# Mutating a nanobody against a DUF2321 protein

The target is a DUF2321 domain-containing protein from Hyphomicrobiales.

Target sequence: MIVFHLEERLQIYKVGQVCVNGHAITGNVEAAASSKFCPRCGEETIVTCPSCRASIRGNRIIRSDFGNISSGMHIPAFCHACGKPFPWTERAVAAAKELVDEVEGIETDEREKAKSSFIALASDTAQTTVAATRVNKLIAKAGPILGKGIRDIVVSIATDAAKKAMGL

Starting nanobody, numbered sequentially: QVQLQESGGGLVQAGGSLRLSCAASGSSIRGRAVGWYRQAPGKQREFVAISDGLRDEYAGSVKGRFTISRDNAKNTVYLQMNSLEPEDTAVYYCNVKGFDDNYWGQGTQVTVSA

Predicted structure:
């Protein structure tokens, strides 16, 4: 009987479906009808990592004496199997870099250091604090409109540690 | 608990065709990616094709010759293999992908003679 092996795990993750801009379609592909395109933004949706074909982590199912409990999907920034950023991470970083190019009155070195720092905000490493400092300084110089735009994009991909380091 | 049974393998002459089936039982494959992989003696298992219900993708070595298809009502995935070459000789495995609940079949032998 194969059923006994599943009962030994306290929790399992299901496969999620996410559009390339990072909008969750479902946290459990088995439970919902497939949608090729995102109803919020019109972009393609995926259920596997485009680089290595590993499944995207979806809802967590927790087993208890009173039945299964499902917790919501947390959209990952990087693929757990191959380490590469997911398309929404890449797109958010690219959009943030475009906004940095609209900021006036900063030197080329500062601009390029800020642009190269966005990906580190999606991680929890020693470089995350350095990136947070650089991006905060850039946001302050960008003014209220561009600064808010950059901040909103950062919030969409940043770890809790990066947000905390930025005062968010 | 998905159980997978591959079938349709056999001996075929170069240039011939075979159709492999992967029948799943115990749970629906709806929404899940199902892939075909193959392993020749002494080599690592390699990707052949995958269907997730949104898109189909193929290894470069089989593009244009192999076609993956799904029948969710029968809970089955197929691999149509045309223009077979001796280097396609391998045990073919299907894989129903999940995050914590991946399943593999036992494999079906495909042998392509010159």
């Amino acid at each position: 009987m194969i059923v006994f092996h599943l009962e030994e795990r306290l929790q399992i993750y299901k496969v999620g479906q996410v559009c390339v801009n990072g909008h969750a379609i479902t946290g459990n592909v088995e439970a919902a009808a497939s949608s090729k395109f995102c109803p919020r933004c019109g972009e393609e949706t995926i259920v596997t990592c485009p680089s290595c074909r590993a499944s995207i982590r979806g809802n967590r199912i927790i087993r208890s004496d009173f039945g299964n409990i499902s917790s919501g999907m947390h959209i990952p920034a990087f693929c757990h199997a191959c380490g590469k950023p997911f398309p929404w991470t890449e797109r958010a970083v690219a959009a943030a870099k475009e906004l940095v190019d609209e900021v006036e009155g900063i030197e080329t070195d500062e601009r390029e250091k800020a642009k190269s720092s966005f990906i580190a905000l999606a991680s929890d490493t020693a470089q995350t604090t350095v990136a947070a400092t650089r991006v905060n300084k850039l946001i302050a110089k960008a003014g209220p409109i561009l600064g808010k735009g950059i901040r909103d994009i950062v919030v969409s991909i940043a770890t809790d540690a990066a947000k905390k380091a930025m005062g968010l | 608990q998905v159980q997978l049974q591959e079938s349709g393998g056999g001996l075929v002459q170069a240039g011939g065709s075979l159709r492999l089936s992967c029948a799943a039982s115990g749970s629906s494959i709806r929404g899940r990616a199902v892939g075909w992989y193959r392993q020749a003696p002494g080599k690592q298992r390699e990707f052949v094709a995958i269907s997730d219900g949104l898109r189909d993708e193929y290894a470069g070595s089989v593009k244009g010759r192999f076609t993956i298809s799904r029948d969710n009502a029968k809970n089955t995935v197929y691999l149509q293999m045309n223009s077979l070459e001796p280097e396609d000789t391998a045990v073919y495995y299907c894989n129903v992908k999940g995050f914590d609940d991946n399943y593999w079949g036992q494999g079906t032998q495909v042998t392509v003679s010159a």

All structures and effects on binding are computed predictions, untested by experiment.

## CDR2 and the CDR3 tip

Q: Does L54P/D100S make the binder less effective?

A: Yes, it is predicted to be far less effective. Binder Ser100 gives up aspartate's contacts with target Ile12 and Tyr13, including a hydrogen bond to the Tyr13 backbone, and binder Asp101 loses its salt bridge to target Lys14. Binder Pro54 still meets target Lys36 and adds Glu44, so the damage may lie mainly in CDR3.

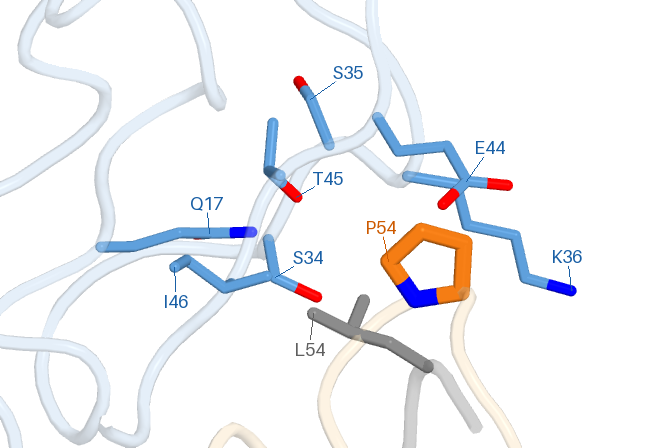
L54P near target Lys36 and Glu44, with the old side chain gray, the new one orange and target residues blue. These views use one predicted model apiece and draw its polar contacts as dashes; the text counts only contacts that most of the models share.

Q: How would D52W/F99Y change engagement with the target?

A: Predicted engagement weakens greatly. The parent's Asp52 rests on target Val47, and its Phe99 on target Tyr13 and Arg57. The mutant cannot be placed reliably, so crowding by tryptophan is only a guess.

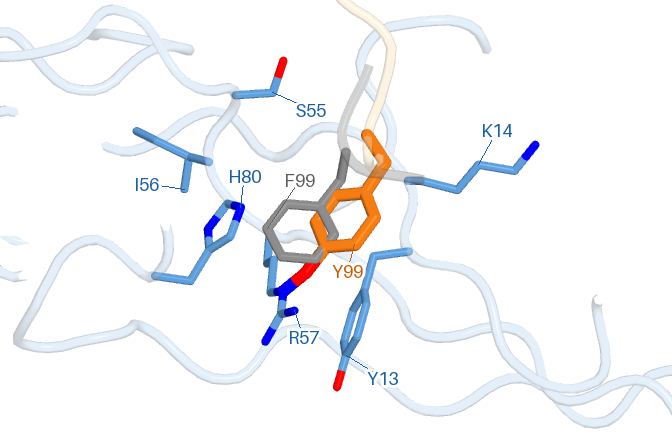
F99Y near target Tyr13 and Arg57.

Q: Does D100N/D101E favour binding or disfavour it?

A: It disfavours binding in the model. Neither new residue holds a steady contact, so the hydrogen bond to target Tyr13 and the salt bridge to target Lys14 disappear. Even conservative changes in charge or length can apparently unsettle this loop.

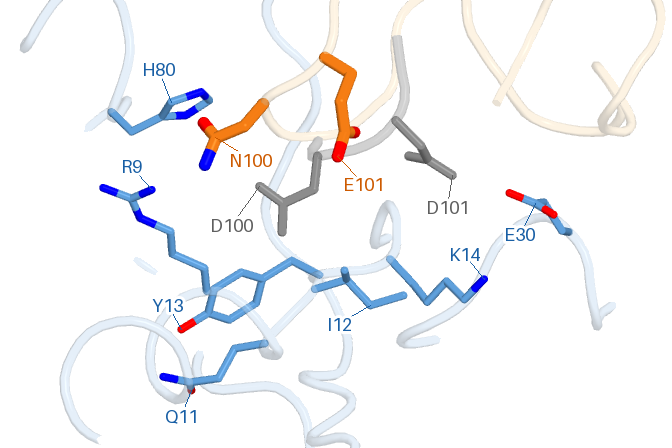
D100N/D101E near target Ile12, Tyr13 and Lys14.

Q: Does L54Y/D100W weaken or strengthen the binder's grip?

A: It sharply weakens the predicted grip, and no dependable arrangement emerges. The parent's Leu54 touches target Lys36, while its Asp100 bonds to the target Tyr13 backbone. Large rings may fit these places poorly.

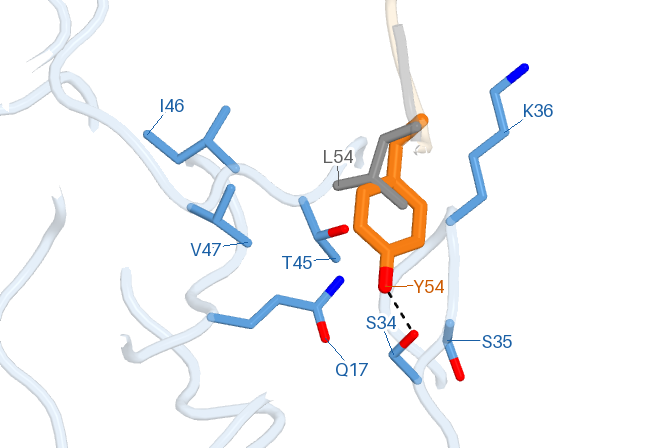
L54Y near target Lys36, Ile46 and Val47.

## CDR3 and the region around target Arg53

Q: Does K97R/F99M render the binder less effective?

A: No, it is predicted to be more effective, and this mutant becomes the parent. Binder Lys97 only grazes the target, whereas Arg97 hydrogen-bonds to the target Cys52 backbone and lies against Arg53 and Ala54, plausibly through its longer reach. Binder Met99 keeps target Tyr13 and Arg57, adds Val15, Ser55 and His80, and bonds to His80 through its backbone. The whole binder also shifts, so neither mutation earns sole credit.

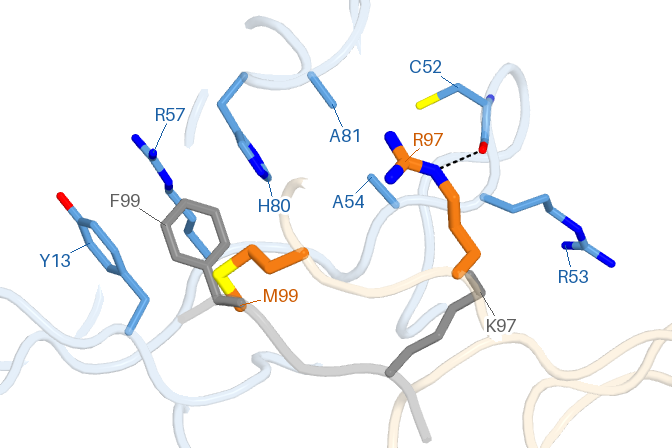
K97R/F99M near target Tyr13, Cys52, Arg53 and His80.

Q: What does S28A/I50D do to engagement?

A: Predicted engagement is about unchanged, and the parent stays. Binder Asp50 gains a salt bridge to target Arg53 while binder Glu57 loses its own, suggesting an even trade. Binder position 28 remains peripheral.

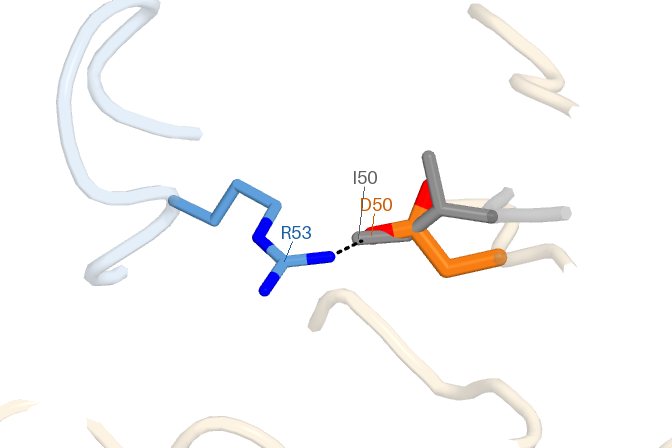
I50D beside target Arg53.

Q: Is binding favoured or disfavoured by R97W/D100T?

A: It is strongly disfavoured in the model, which finds no trustworthy placement. In this parent, Asp100 pairs with target Arg57 and hydrogen-bonds to target His80. Removing its charge along with the bonding group of binder Arg97 may cost both footholds.

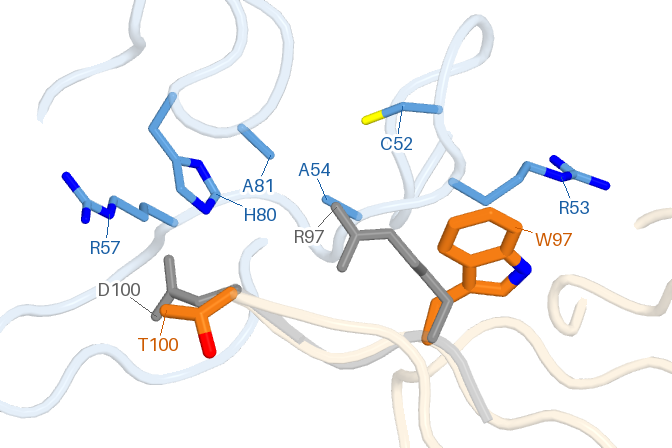
R97W/D100T laid onto the parent's pose, near target Cys52, Arg53, Arg57 and His80.

Q: Would E57H/R97N loosen or tighten the grip?

A: It loosens the computed grip considerably. Binder His57 touches target Arg53 without glutamate's salt bridge. The shorter binder Asn97 bonds to the backbone of target Arg53 instead of Cys52 and loses arginine's packing. Both mutations probably erode the same patch.

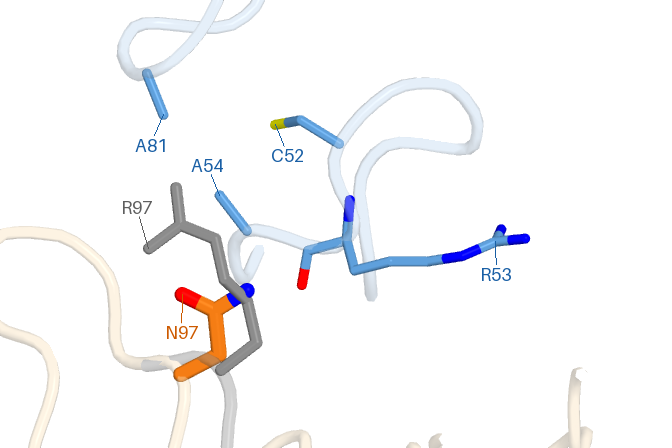
R97N near target Cys52, Arg53 and Ala54.

## CDR1 and its neighbouring loops

Q: Does G31Y/M99F leave the binder less effective?

A: No, the prediction is more effective binding, and this mutant becomes the parent. Where glycine has no side chain, binder Tyr31 covers target Val29, Glu30 and Ser34 and hydrogen-bonds to Ser34. The restored binder Phe99 adds target Lys14 and Ile56, giving up packing on His80 but keeping its backbone bond there. The rings' broader coverage seems to outweigh contacts lost by binder Arg30 and Asp100.

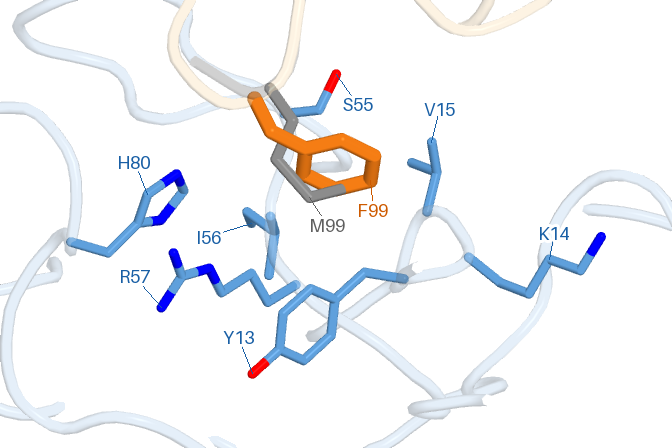
M99F near target Tyr13, Lys14, Val15 and Ile56.

Q: How would A33S/D52L alter engagement?

A: Modelled engagement becomes much weaker. The parent's Asp52 sits against target Val47 and Thr48 and hydrogen-bonds to Thr48. Leucine's side chain cannot make that bond and scarcely reaches either residue. Binder position 33 stays marginal, making D52L the likelier cause.

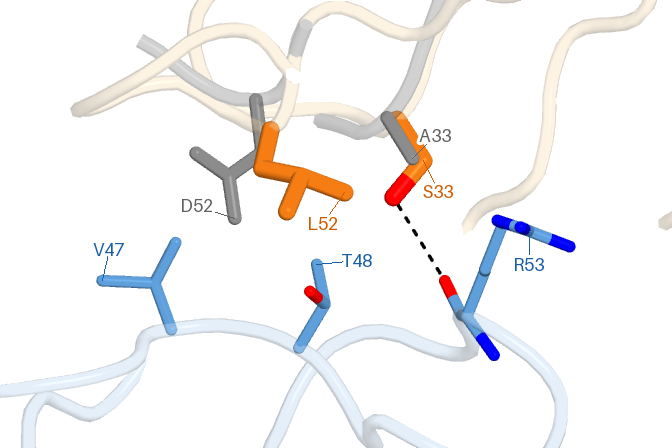
A33S/D52L near target Val47, Thr48 and Arg53.

Q: Does Y31S/G98V help binding or hinder it?

A: It is predicted to hinder binding severely. The small binder Ser31 retains only target Val29. Binder Val98 loses glycine's backbone-to-backbone hydrogen bond with target Ser55, and binder Phe99 loses its bond to target His80, suggesting a displaced loop.

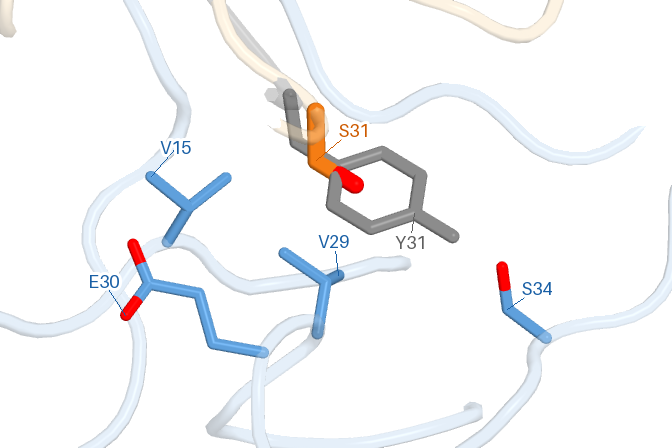
Y31S near target Val29, Glu30 and Ser34.

Q: Is the grip weaker or stronger with Y31E/D52Y?

A: It is expected to be far weaker, with no reliable complex to inspect. Binder Glu31 might be repelled by target Glu30, and binder Tyr52 might be too large to reproduce aspartate's bond to target Thr48.

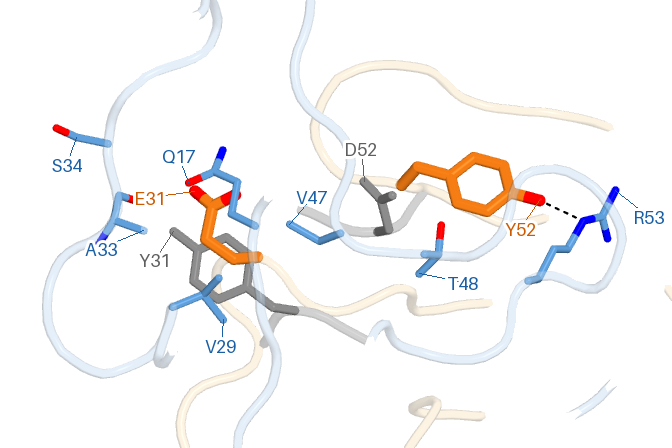
Y31E/D52Y near target Val29, Ser34, Val47 and Thr48.

## Along the target's loop from Glu44 to Arg57

Q: Does R55N/R97Y reduce the binder's effectiveness?

A: Yes, predicted binding falls steeply. Binder position 55 makes little contact either way. Binder Tyr97 keeps target Arg53 but loses Ala54 and the bond to the Cys52 backbone, which probably explains more of the fall.

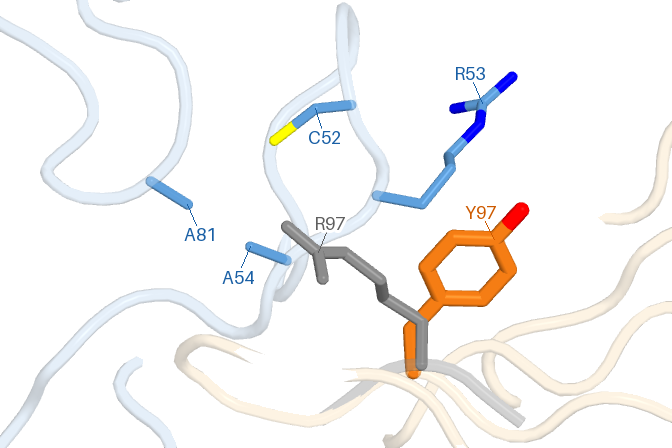
R97Y near target Cys52, Arg53 and Ala54.

Q: How does engagement respond to L54T/G98N?

A: It stays about the same in the model, so the parent is kept. Binder Asn98 preserves the backbone bond with target Ser55, and binder Thr54 retains target Val47 but not Ile46. A new salt bridge from binder Arg32 to target Glu30 may offset binder Tyr31's lost hydrogen bond.

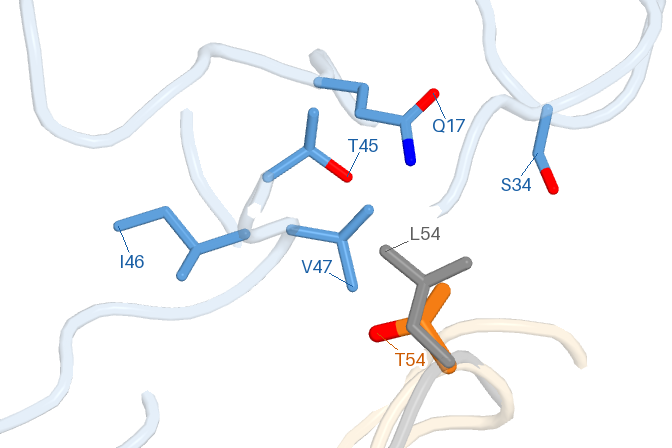
L54T near target Ile46 and Val47.

Q: Does D52M/G98T work for binding or against it?

A: The prediction goes against it. Binder Thr98 keeps the backbone bond with target Ser55, but binder Met52 leaves target Val47 and Thr48 for Arg53. Losing the Thr48 hydrogen bond is a plausible cost, and binder Tyr31's bond to target Ser34 goes too.

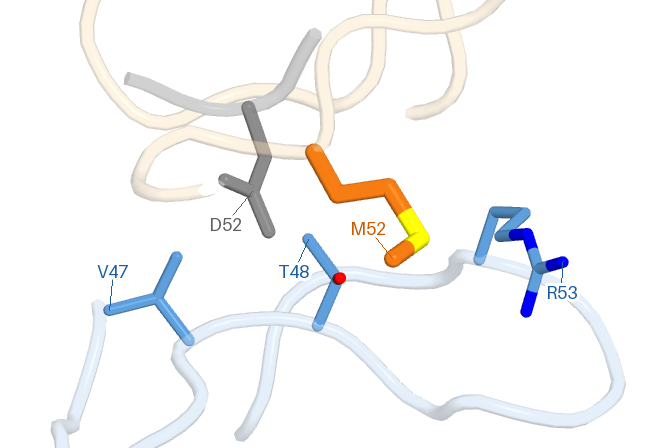
D52M near target Val47, Thr48 and Arg53.

Q: Does Y31M/D100E weaken or strengthen the hold on the target?

A: It weakens the predicted hold. Binder Glu100 forms a salt bridge with target Arg57 and meets His80, both of which this parent's aspartate only brushes. That gain apparently cannot repay binder Met31's loss of target Glu30 and Ser34.

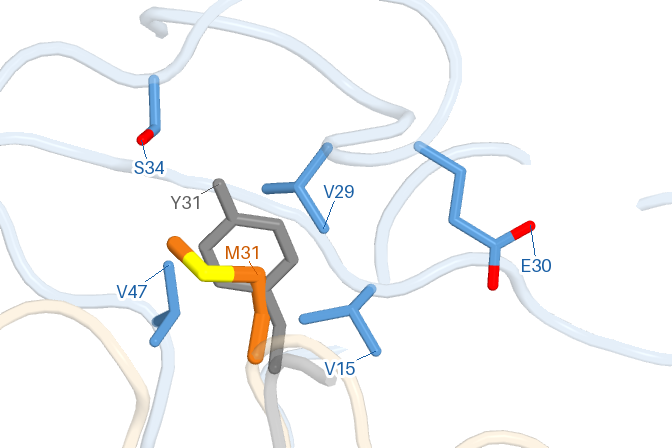
Y31M near target Val29, Glu30 and Ser34.

Q: Is the binder less effective with R97K/F99W?

A: Yes, it is computed to be much less effective. Binder Lys97 keeps the charge and packing but not the hydrogen bond to target Cys52. Binder Trp99 loses target Lys14 and Ile56, and binder Gly98 no longer bonds to target Ser55, perhaps because the larger ring moves the loop.

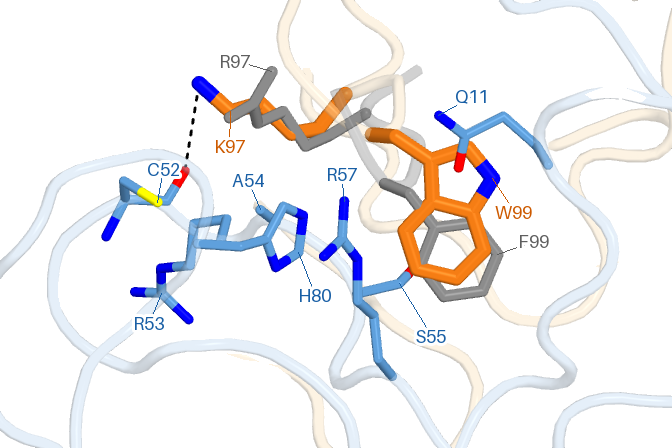
R97K/F99W near target Cys52, Ser55, Arg57 and His80.

## The whole interface

The best design overall comes from K97R/F99M followed by G31Y/M99F. It differs from the start only by G31Y/K97R and is predicted to bind better, with a confidently modelled interface.

Final sequence: QVQLQESGGGLVQAGGSLRLSCAASGSSIRYRAVGWYRQAPGKQREFVAISDGLRDEYAGSVKGRFTISRDNAKNTVYLQMNSLEPEDTAVYYCNVRGFDDNYWGQGTQVTVSA

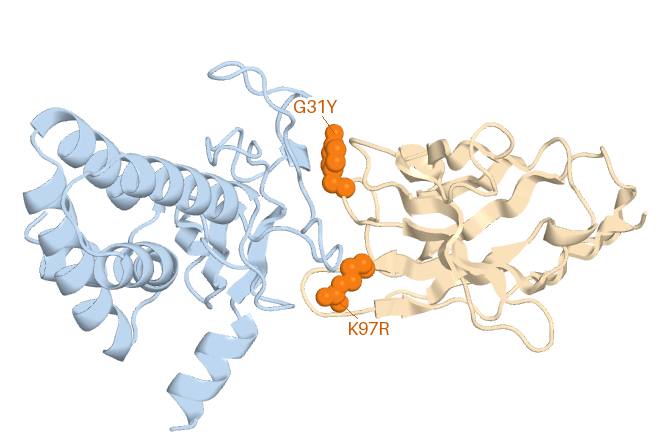
The final complex, with the target pale blue, the binder pale orange and side chains that differ from the start as orange spheres.

The predictions favour a CDR3 with arginine at 97 to reach the target Cys52 backbone, a residue at 98 that preserves backbone pairing with target Ser55, and phenylalanine at 99 against the target's Tyr13 to Val15 strand. Glycine or asparagine appears acceptable at 98, and methionine also serves at 99.

In CDR1, they favour tyrosine at 31, spanning target Val29, Glu30 and Ser34. In CDR2, they favour aspartate at 52 to bond with target Thr48 and an acidic partner for target Arg53, here binder Glu57.

They disfavour hydrophobic or aromatic residues at binder position 52, replacing Tyr31 or Arg97, and changes that break the backbone pairing at 98. Every mutant replacing binder Asp100 also fares worse, although it makes little contact in the final model. Because the mutations come in pairs, these preferences at single positions remain inferences.